The target is a helix-turn-helix domain-containing protein from Clostridia.

Target sequence: MEIYERIKRLRKNTLHLSQTEFGQRLGVSRSVIANIELNVLARPDQKEPLYKLICKEFHVNYDWLISGKGQPFSEDLEEDEYVRATAEIDIKDPKARRAIIDYWHLTNEDKELFWKFMDRFAKKEQED

Starting nanobody, numbered sequentially along the chain: EVQLVESGGGLVQAGGSLRLSCVASGITISTAFIAWYRQPPGNERDWVATILPSFILYADSVKGRFTVSRDNAKNTLYLQMNSLEPEDTATYYCWDENRGIWGQGTLVTVSS

A model of the two together, with the target as the first chain:
Amino acid sequence: MEIYERIKRLRKNTLHLSQTEFGQRLGVSRSVIANIELNVLARPDQKEPLYKLICKEFHVNYDWLISGKGQPFSEDLEEDEYVRATAEIDIKDPKARRAIIDYWHLTNEDKELFWKFMDRFAKKEQED
Amino acid sequence: EVQLVESGGGLVQAGGSLRLSCVASGITISTAFIAWYRQPPGNERDWVATILPSFILYADSVKGRFTVSRDNAKNTLYLQMNSLEPEDTATYYCWDENRGIWGQGTLVTVSS
């Protein structure tokens, strides 16, 4: 089964979405969806970003989309816990919410220093 | 071993409500792609609803009447069915897309 056939089956048979609805969730037109499902999208540099976007938006394993190997959908437990924790933080823990924002704005060097500090803190807790 | 076990079916009058359960073992409901399907007597299975970690999809025929939810602590998926119609009469199944596994089904009969 080719990539474009897997995309069509994913959209139509598994997700039960129209081309318009599928495109809306991906931020692309119905025509882009139609073209990729017919394997007529002309530019190779447009295909791969769209494949990655499909995987991100619908929790699809990239290796499965490209090669058909493995399970279609990701069951990443760490990601699920992350989503739940950040929702709780947004509502109940403004200090933690601010810390996440502050970390995101750090330079790569400062992020590296931050983790060196956190490693010391975590090791200190374990030695308790 | 992965198993899906549906329950909560029964006889209900048109306009009534019923809640179906799908208890999972061997998989984690909060991260799985699970769908509800139904098979009316003598007909093919029809898609009803799908739950993914980040969103829920419903068939047009059940939108506004049926609601999918989860209880992660009980590893259970629910289908709340309101404003039931005789056309909703079917055996209702859970489906795990990744593993290609069906539950045994639970029969819902809606009388007029």

Every structure and every effect on binding described here is a computed prediction, not a measurement.

The first candidate makes the edit L52→I in the binder's CDR2, where leucine only grazes the target's F58, H59 and F73. The edit is likely to be neutral for binding. Isoleucine sits more firmly against F58 and H59, but rearranging the same hydrocarbon bulk seems to add little, so L52 stays.

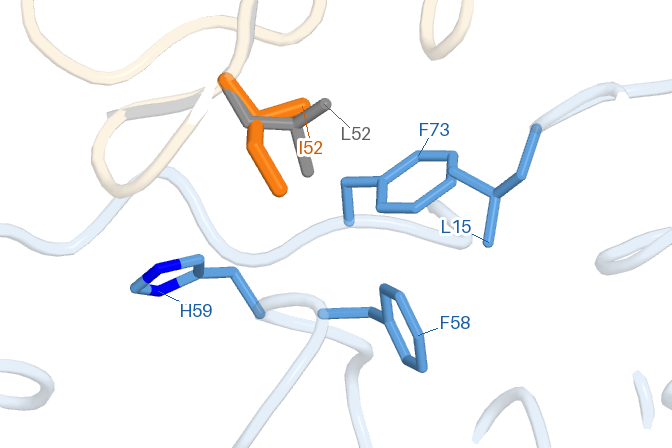
L52→I near target L15, F58, H59 and F73, with the old side chain gray, the new one orange and the target's residues blue. Only one of the repeated predictions is pictured each time, with dashes for its possible hydrogen bonds; only those that persist from model to model count as bonds in the text.

Next, L52→V is paired with F55→Y in CDR2, where the phenylalanine rests against target R25 and F58. The pair is predicted to reduce affinity and is dropped. Valine loses steady contact, while tyrosine keeps the ring's partners. Either the shorter reach or the cost of accommodating a hydroxyl could be responsible.

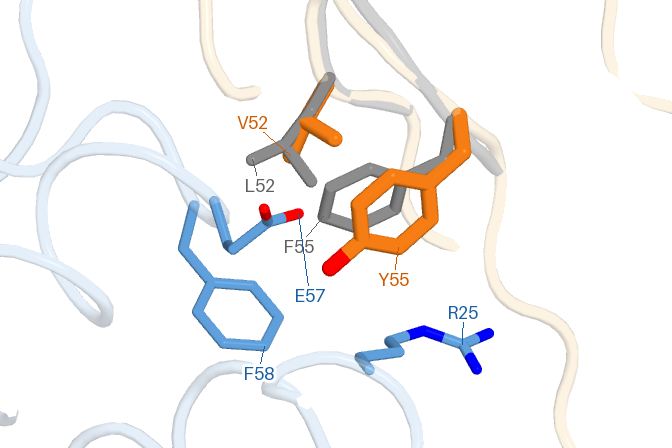
F55→Y and L52→V near target R25, E57 and F58, with the old binder laid onto the new pose.

The following candidate combines S30→R in CDR1 with P53→R in CDR2. The serine has no steady target contact, and the proline just brushes target H59. Predicted binding is better, and this becomes the best design so far. R30 lies against target L77 and forms salt bridges with D80 and E81, although it also approaches the positive R84. R53 meets target H59, hydrogen-bonds to the S74 backbone and pairs with D80. Long, positive side chains plausibly suit this acidic stretch, though neither edit is tested alone.

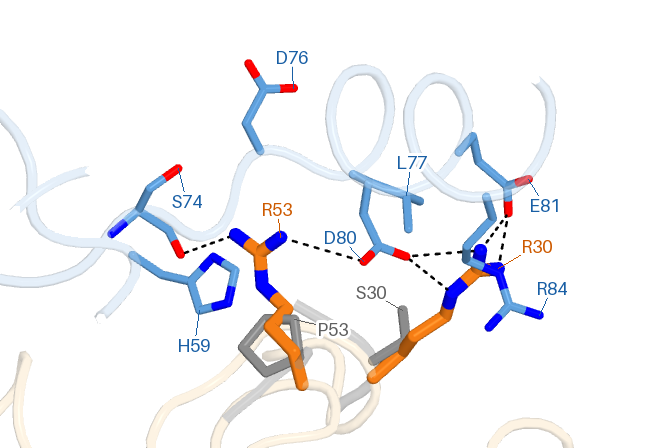
P53→R and S30→R with target H59, S74, D76, L77, D80, E81 and R84.

In CDR1, T31→H comes with A32→L. The threonine hydrogen-bonds to the backbone of target E75 and touches E75, L77 and D80, while the alanine skims E75. With these edits, binding is expected to weaken, so neither is kept. H31 trades the backbone bond for one to D80, L32 presses against E75, and binder R30 loses target L77. The added bulk may disturb the loop's fit.

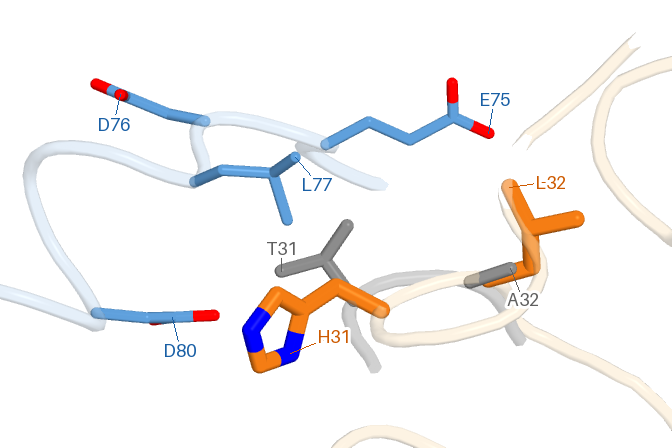
T31→H and A32→L with target E75, D76, L77 and D80.

In CDR3, E97→H is tried with N98→Q. E97 hydrogen-bonds to target T14 and touches F73. N98 lies against target Q71 and F73 and hydrogen-bonds to E75 and the F73 backbone. The edits are likely to be highly detrimental and are discarded. The binder can no longer be placed reliably, so there are no new contacts to read. Glutamine keeps the amide but extends it, which might spoil the bonding geometry, though H97 could also be at fault.

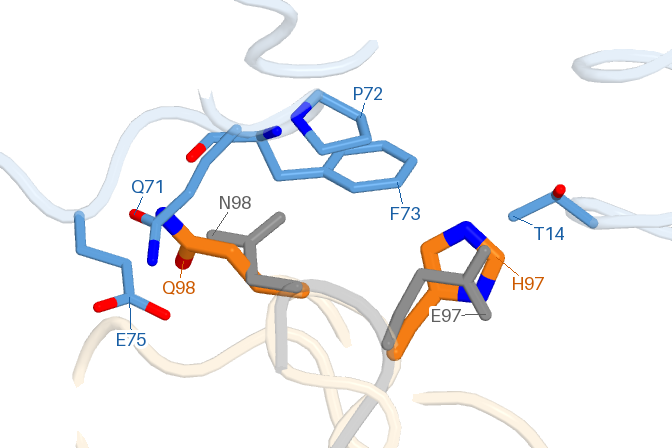
N98→Q and E97→H laid onto the earlier design's pose, near target T14, Q71, P72, F73 and E75.

N98→T alone alters the same asparagine beside target Q71, F73 and E75. It is predicted to reduce affinity sharply, and N98 stays. Again the placement is uncertain. Threonine is polar, but its short, branched side chain probably cannot reproduce the amide's hydrogen bonds.

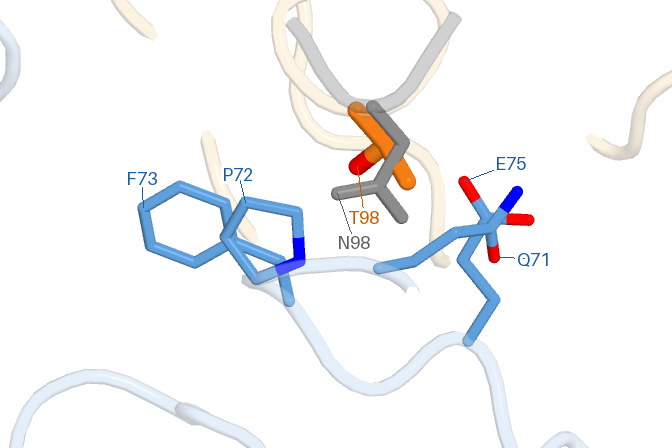
N98→T laid onto the earlier design's pose, near target Q71, P72, F73 and E75.

L52→H replaces a leucine that now rests against target H59 and F73. Modelled binding improves, giving a new best design so far. Histidine keeps both partners and adds a hydrogen bond to the H59 backbone, while binder R53 gains bonds to target S74 and E79. A ring that can both pack and hydrogen-bond seems to offer something the aliphatic side chains cannot.

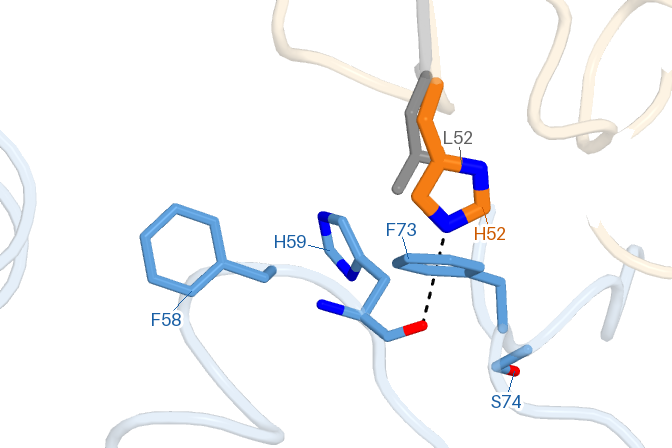
L52→H with target F58, H59, F73 and S74.

S54→T changes a CDR2 serine at the fringe of target H59. Binding is expected to stay about the same, and serine is retained. Threonine does hydrogen-bond to H59, but such a bond may merely replace one to water.

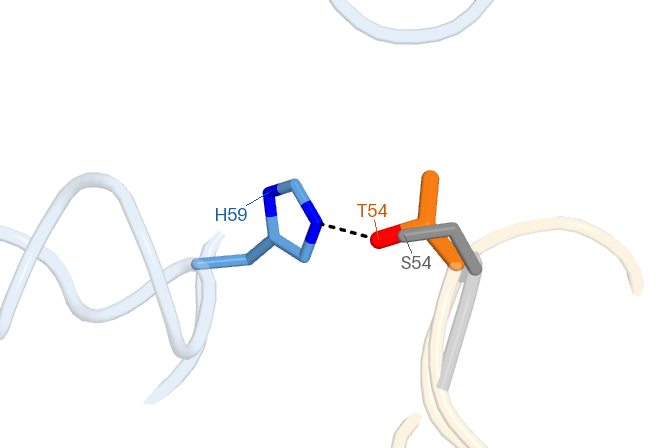
S54→T beside target H59.

T31→V and R53→P come next. T31 bonds to the target's E75 backbone, and R53 engages target H59, S74, E79 and D80. The pair is likely to harm binding and is set aside. Valine still touches E75 and L77 but has no hydroxyl, and the backbone bond disappears. Proline makes no steady contact, and binder H52 loses target F73 and its bond to H59. The lost polar interactions are a reasonable explanation, shared in unknown proportion between the edits.

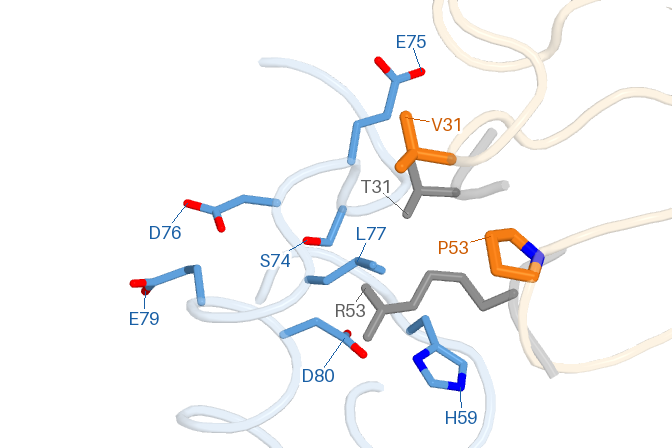
R53→P and T31→V with target H59, S74, E75, D76, L77, E79 and D80.

The next candidate carries T28→S and I29→V in CDR1, where neither residue steadily touches the target, and L57→N in CDR2, where leucine lies against target L15 and L17. The set is predicted to enhance affinity and becomes the best design so far. S28 and V29 remain out of contact, while N57 hydrogen-bonds to the backbone of target L15 and H16. Binder F55 gains target L17 and R25, and binder H52 moves its backbone bond from H59 to S74. An amide meeting the target's main chain is an appealing explanation, but the CDR1 edits could contribute indirectly.

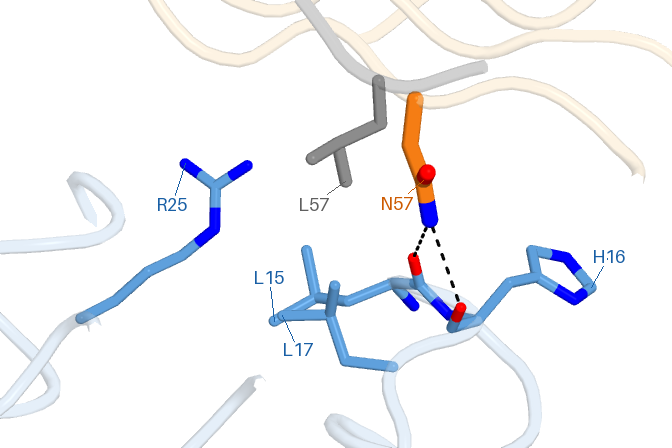
L57→N with target L15, H16, L17 and R25.

S54→T is tried in this new setting, where the serine has no steady partner. Predicted binding is equivalent, so S54 stays. Threonine finds no partner either. Some contacts of binder R30, T31 and R53 lapse without apparent cost, a reminder that individual modelled contacts can come and go.

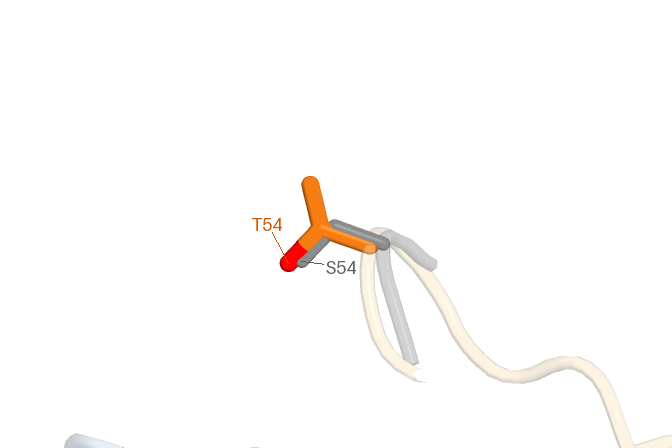
S54→T, with no target residue close enough to be drawn.

R30→L is combined with N98→I. R30 touches target L77 and pairs with E81, and N98 now hydrogen-bonds to target Q71, E75 and the F73 backbone. Binding is expected to weaken, and both edits are dropped. L30 touches target V83 instead, and I98 lies against F73 and E75 without bonding to them. Hydrophobic contact appears to be a poor substitute for polar pairing at one or both sites.

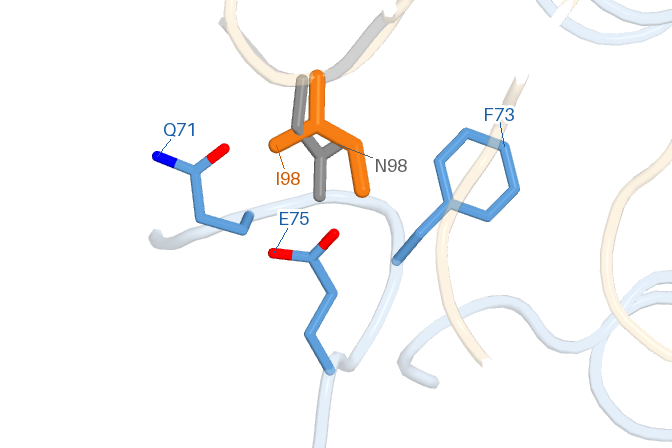
N98→I near target Q71, F73 and E75, with the old binder laid onto the new pose.

R30→D, F33→W and R53→Y are introduced together. The arginines pair with target E81 and D80 respectively, and F33 in CDR1 sits against target T14, L15 and F73. The combination is likely to be very damaging and is not kept. D30 forms a salt bridge with target R84, W33 keeps the old ring's partners, and Y53 touches H59 and D80 but loses the bonds to S74. Removing both positive charges beside an acidic patch probably outweighs the new bridge, though the larger ring at 33 may also cost something.

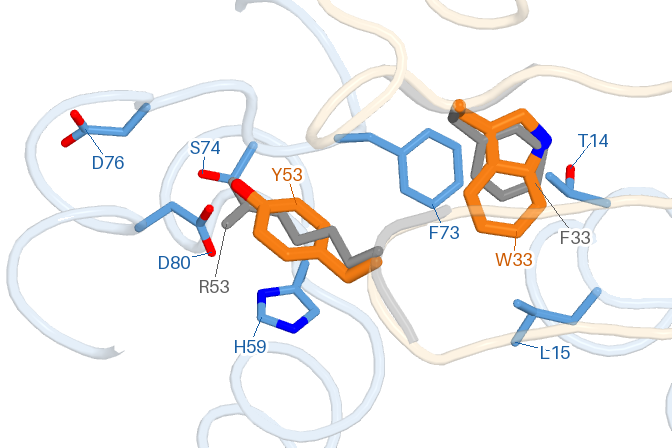
R53→Y and F33→W with target T14, L15, H59, F73, S74, D76 and D80.

I34→L alters a CDR1 residue with no steady target contact. It is predicted to be affinity-neutral, and I34 remains. Leucine also stays off the interface, so this conservative swap presumably changes little that the target encounters.

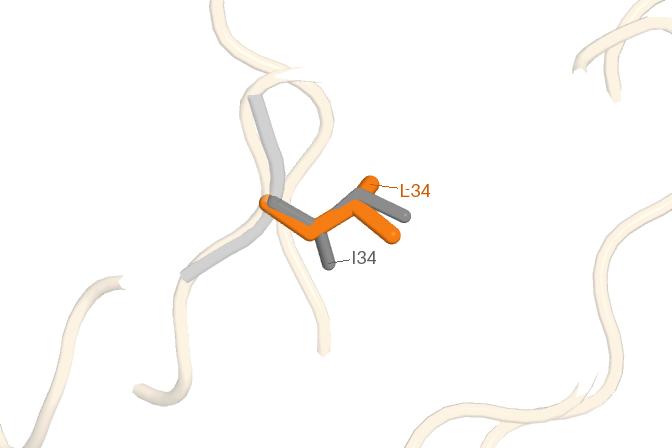
I34→L, with no target residue close enough to be drawn.

F33→E, F55→D and R99→G span all three CDRs. F33 touches target T14, L15 and F73, F55 touches target L15, L17, R25 and F58, and R99 forms a salt bridge with target E75. Predicted binding is far worse, and the edits are discarded. No dependable pose emerges. Putting carboxylates against largely hydrophobic surfaces while deleting a salt bridge offers several possible causes, which cannot be separated here.

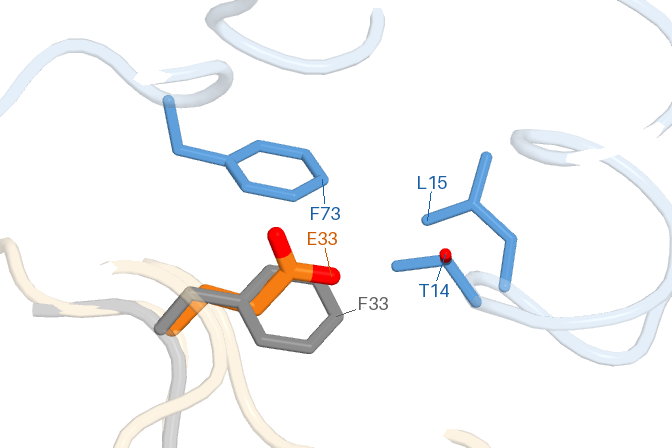
F33→E laid onto the earlier design's pose, near target T14, L15 and F73.

R53→P, F55→M and N98→T replace the arginine at target S74 and D80, the ring beside target L15 and F58, and the amide at target Q71, F73 and E75. Binding is expected to weaken greatly, so none is kept. The binder's position is again uncertain. Since N98→T alone had a similar effect earlier, this says little about methionine at 55.

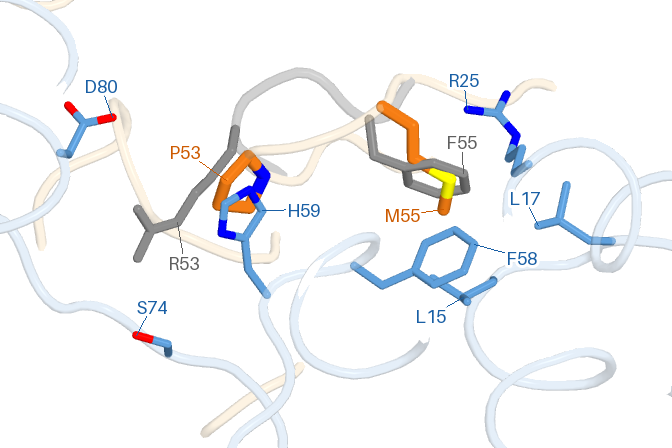
F55→M and R53→P laid onto the earlier design's pose, near target L15, L17, R25, F58, H59, S74 and D80.

R30→S and N57→L restore starting residues in place of the arginine at target L77 and E81 and the asparagine at the L15 and H16 backbone. The pair is likely to be detrimental and is dropped. S30 has no steady contact, and L57 returns to target L15 and L17 without the hydrogen bonds, while binder F55 loses L17. This supports a role for R30, N57 or both.

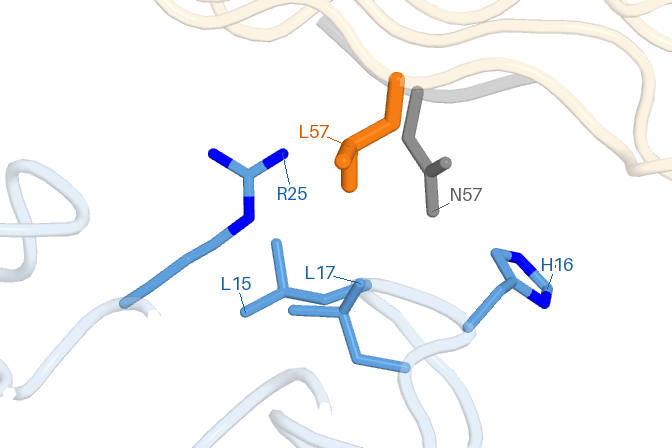
N57→L with target L15, H16, L17 and R25.

N98→S shortens the side chain that bonds to target Q71, F73 and E75. It is predicted to reduce affinity, and asparagine stays. Serine only grazes Q71 and F73, and new hydrogen bonds in CDR2 do not make up the difference. As with threonine, a hydroxyl seems unable to stand in for the amide.

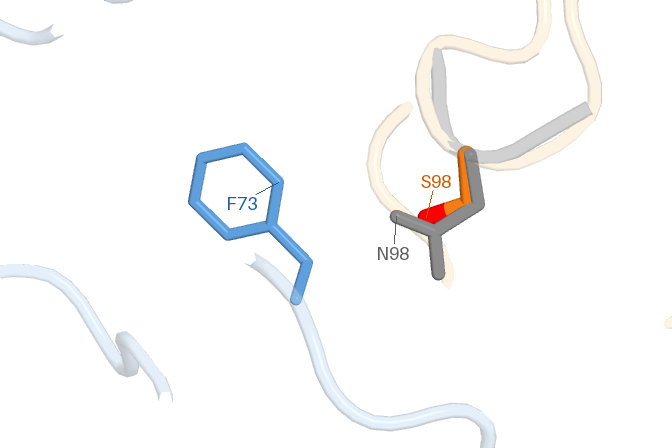
N98→S near target F73, with the old binder laid onto the new pose.

F33→Y is paired with N98→I, changing the ring against target T14, L15 and F73 and the amide bonded to Q71, F73 and E75. Modelled binding is far worse, and neither edit is kept. Y33 hydrogen-bonds to the T14 backbone but loses L15, and I98 makes no hydrogen bonds. The pose shifts, and binder R30 loses target L77 and E81. Both edits alter residues touching F73, which may unsettle the whole arrangement.

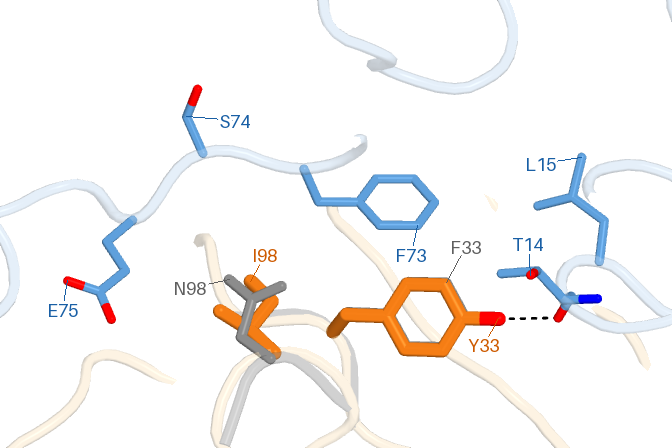
N98→I and F33→Y near target T14, L15, F73, S74 and E75, with the old binder laid onto the new pose.

The best design overall carries T28→S, I29→V, S30→R, L52→H, P53→R and L57→N. It is predicted to bind far better than the starting nanobody, with a confidently modelled interface.

Final sequence: EVQLVESGGGLVQAGGSLRLSCVASGISVRTAFIAWYRQPPGNERDWVATIHRSFINYADSVKGRFTVSRDNAKNTLYLQMNSLEPEDTATYYCWDENRGIWGQGTLVTVSS

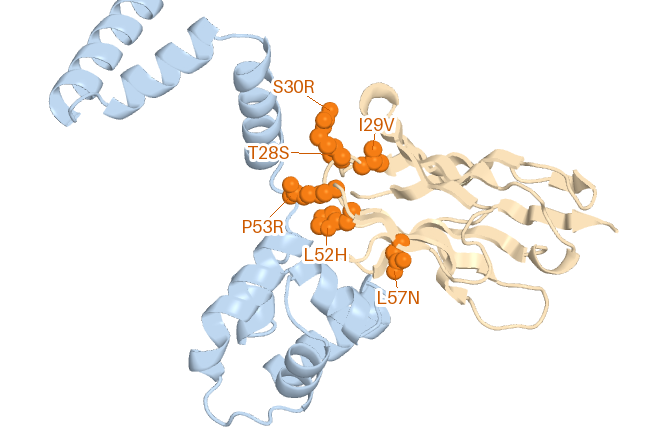
The final complex, with the target pale blue, the binder pale orange and the side chains that differ from the start as orange spheres.

For this target, the predictions favor a binder that combines aromatic packing with well-placed polar groups. The clearest single-edit evidence supports asparagine at binder position 98, bonding to target Q71, F73 and E75, and histidine at 52, between target H59, F73 and S74. Evidence from combined edits favors arginines at 30 and 53 facing the acidic E81 and D80, and asparagine at 57 against the backbone of L15 and H16. It also favors keeping the binder's phenylalanines, F33 against target T14, L15 and F73, and F55 against target L15, L17, R25 and F58. Binder T31, E97 and R99 complete the contacts around target F73 and E75, though their separate contributions are untested.

Conservative edits at binder positions 34 and 54 make little predicted difference. The predictions argue against replacing N98, and more tentatively against removing the arginines, adding bulk at 31 and 32, or putting acidic side chains where the phenylalanines sit.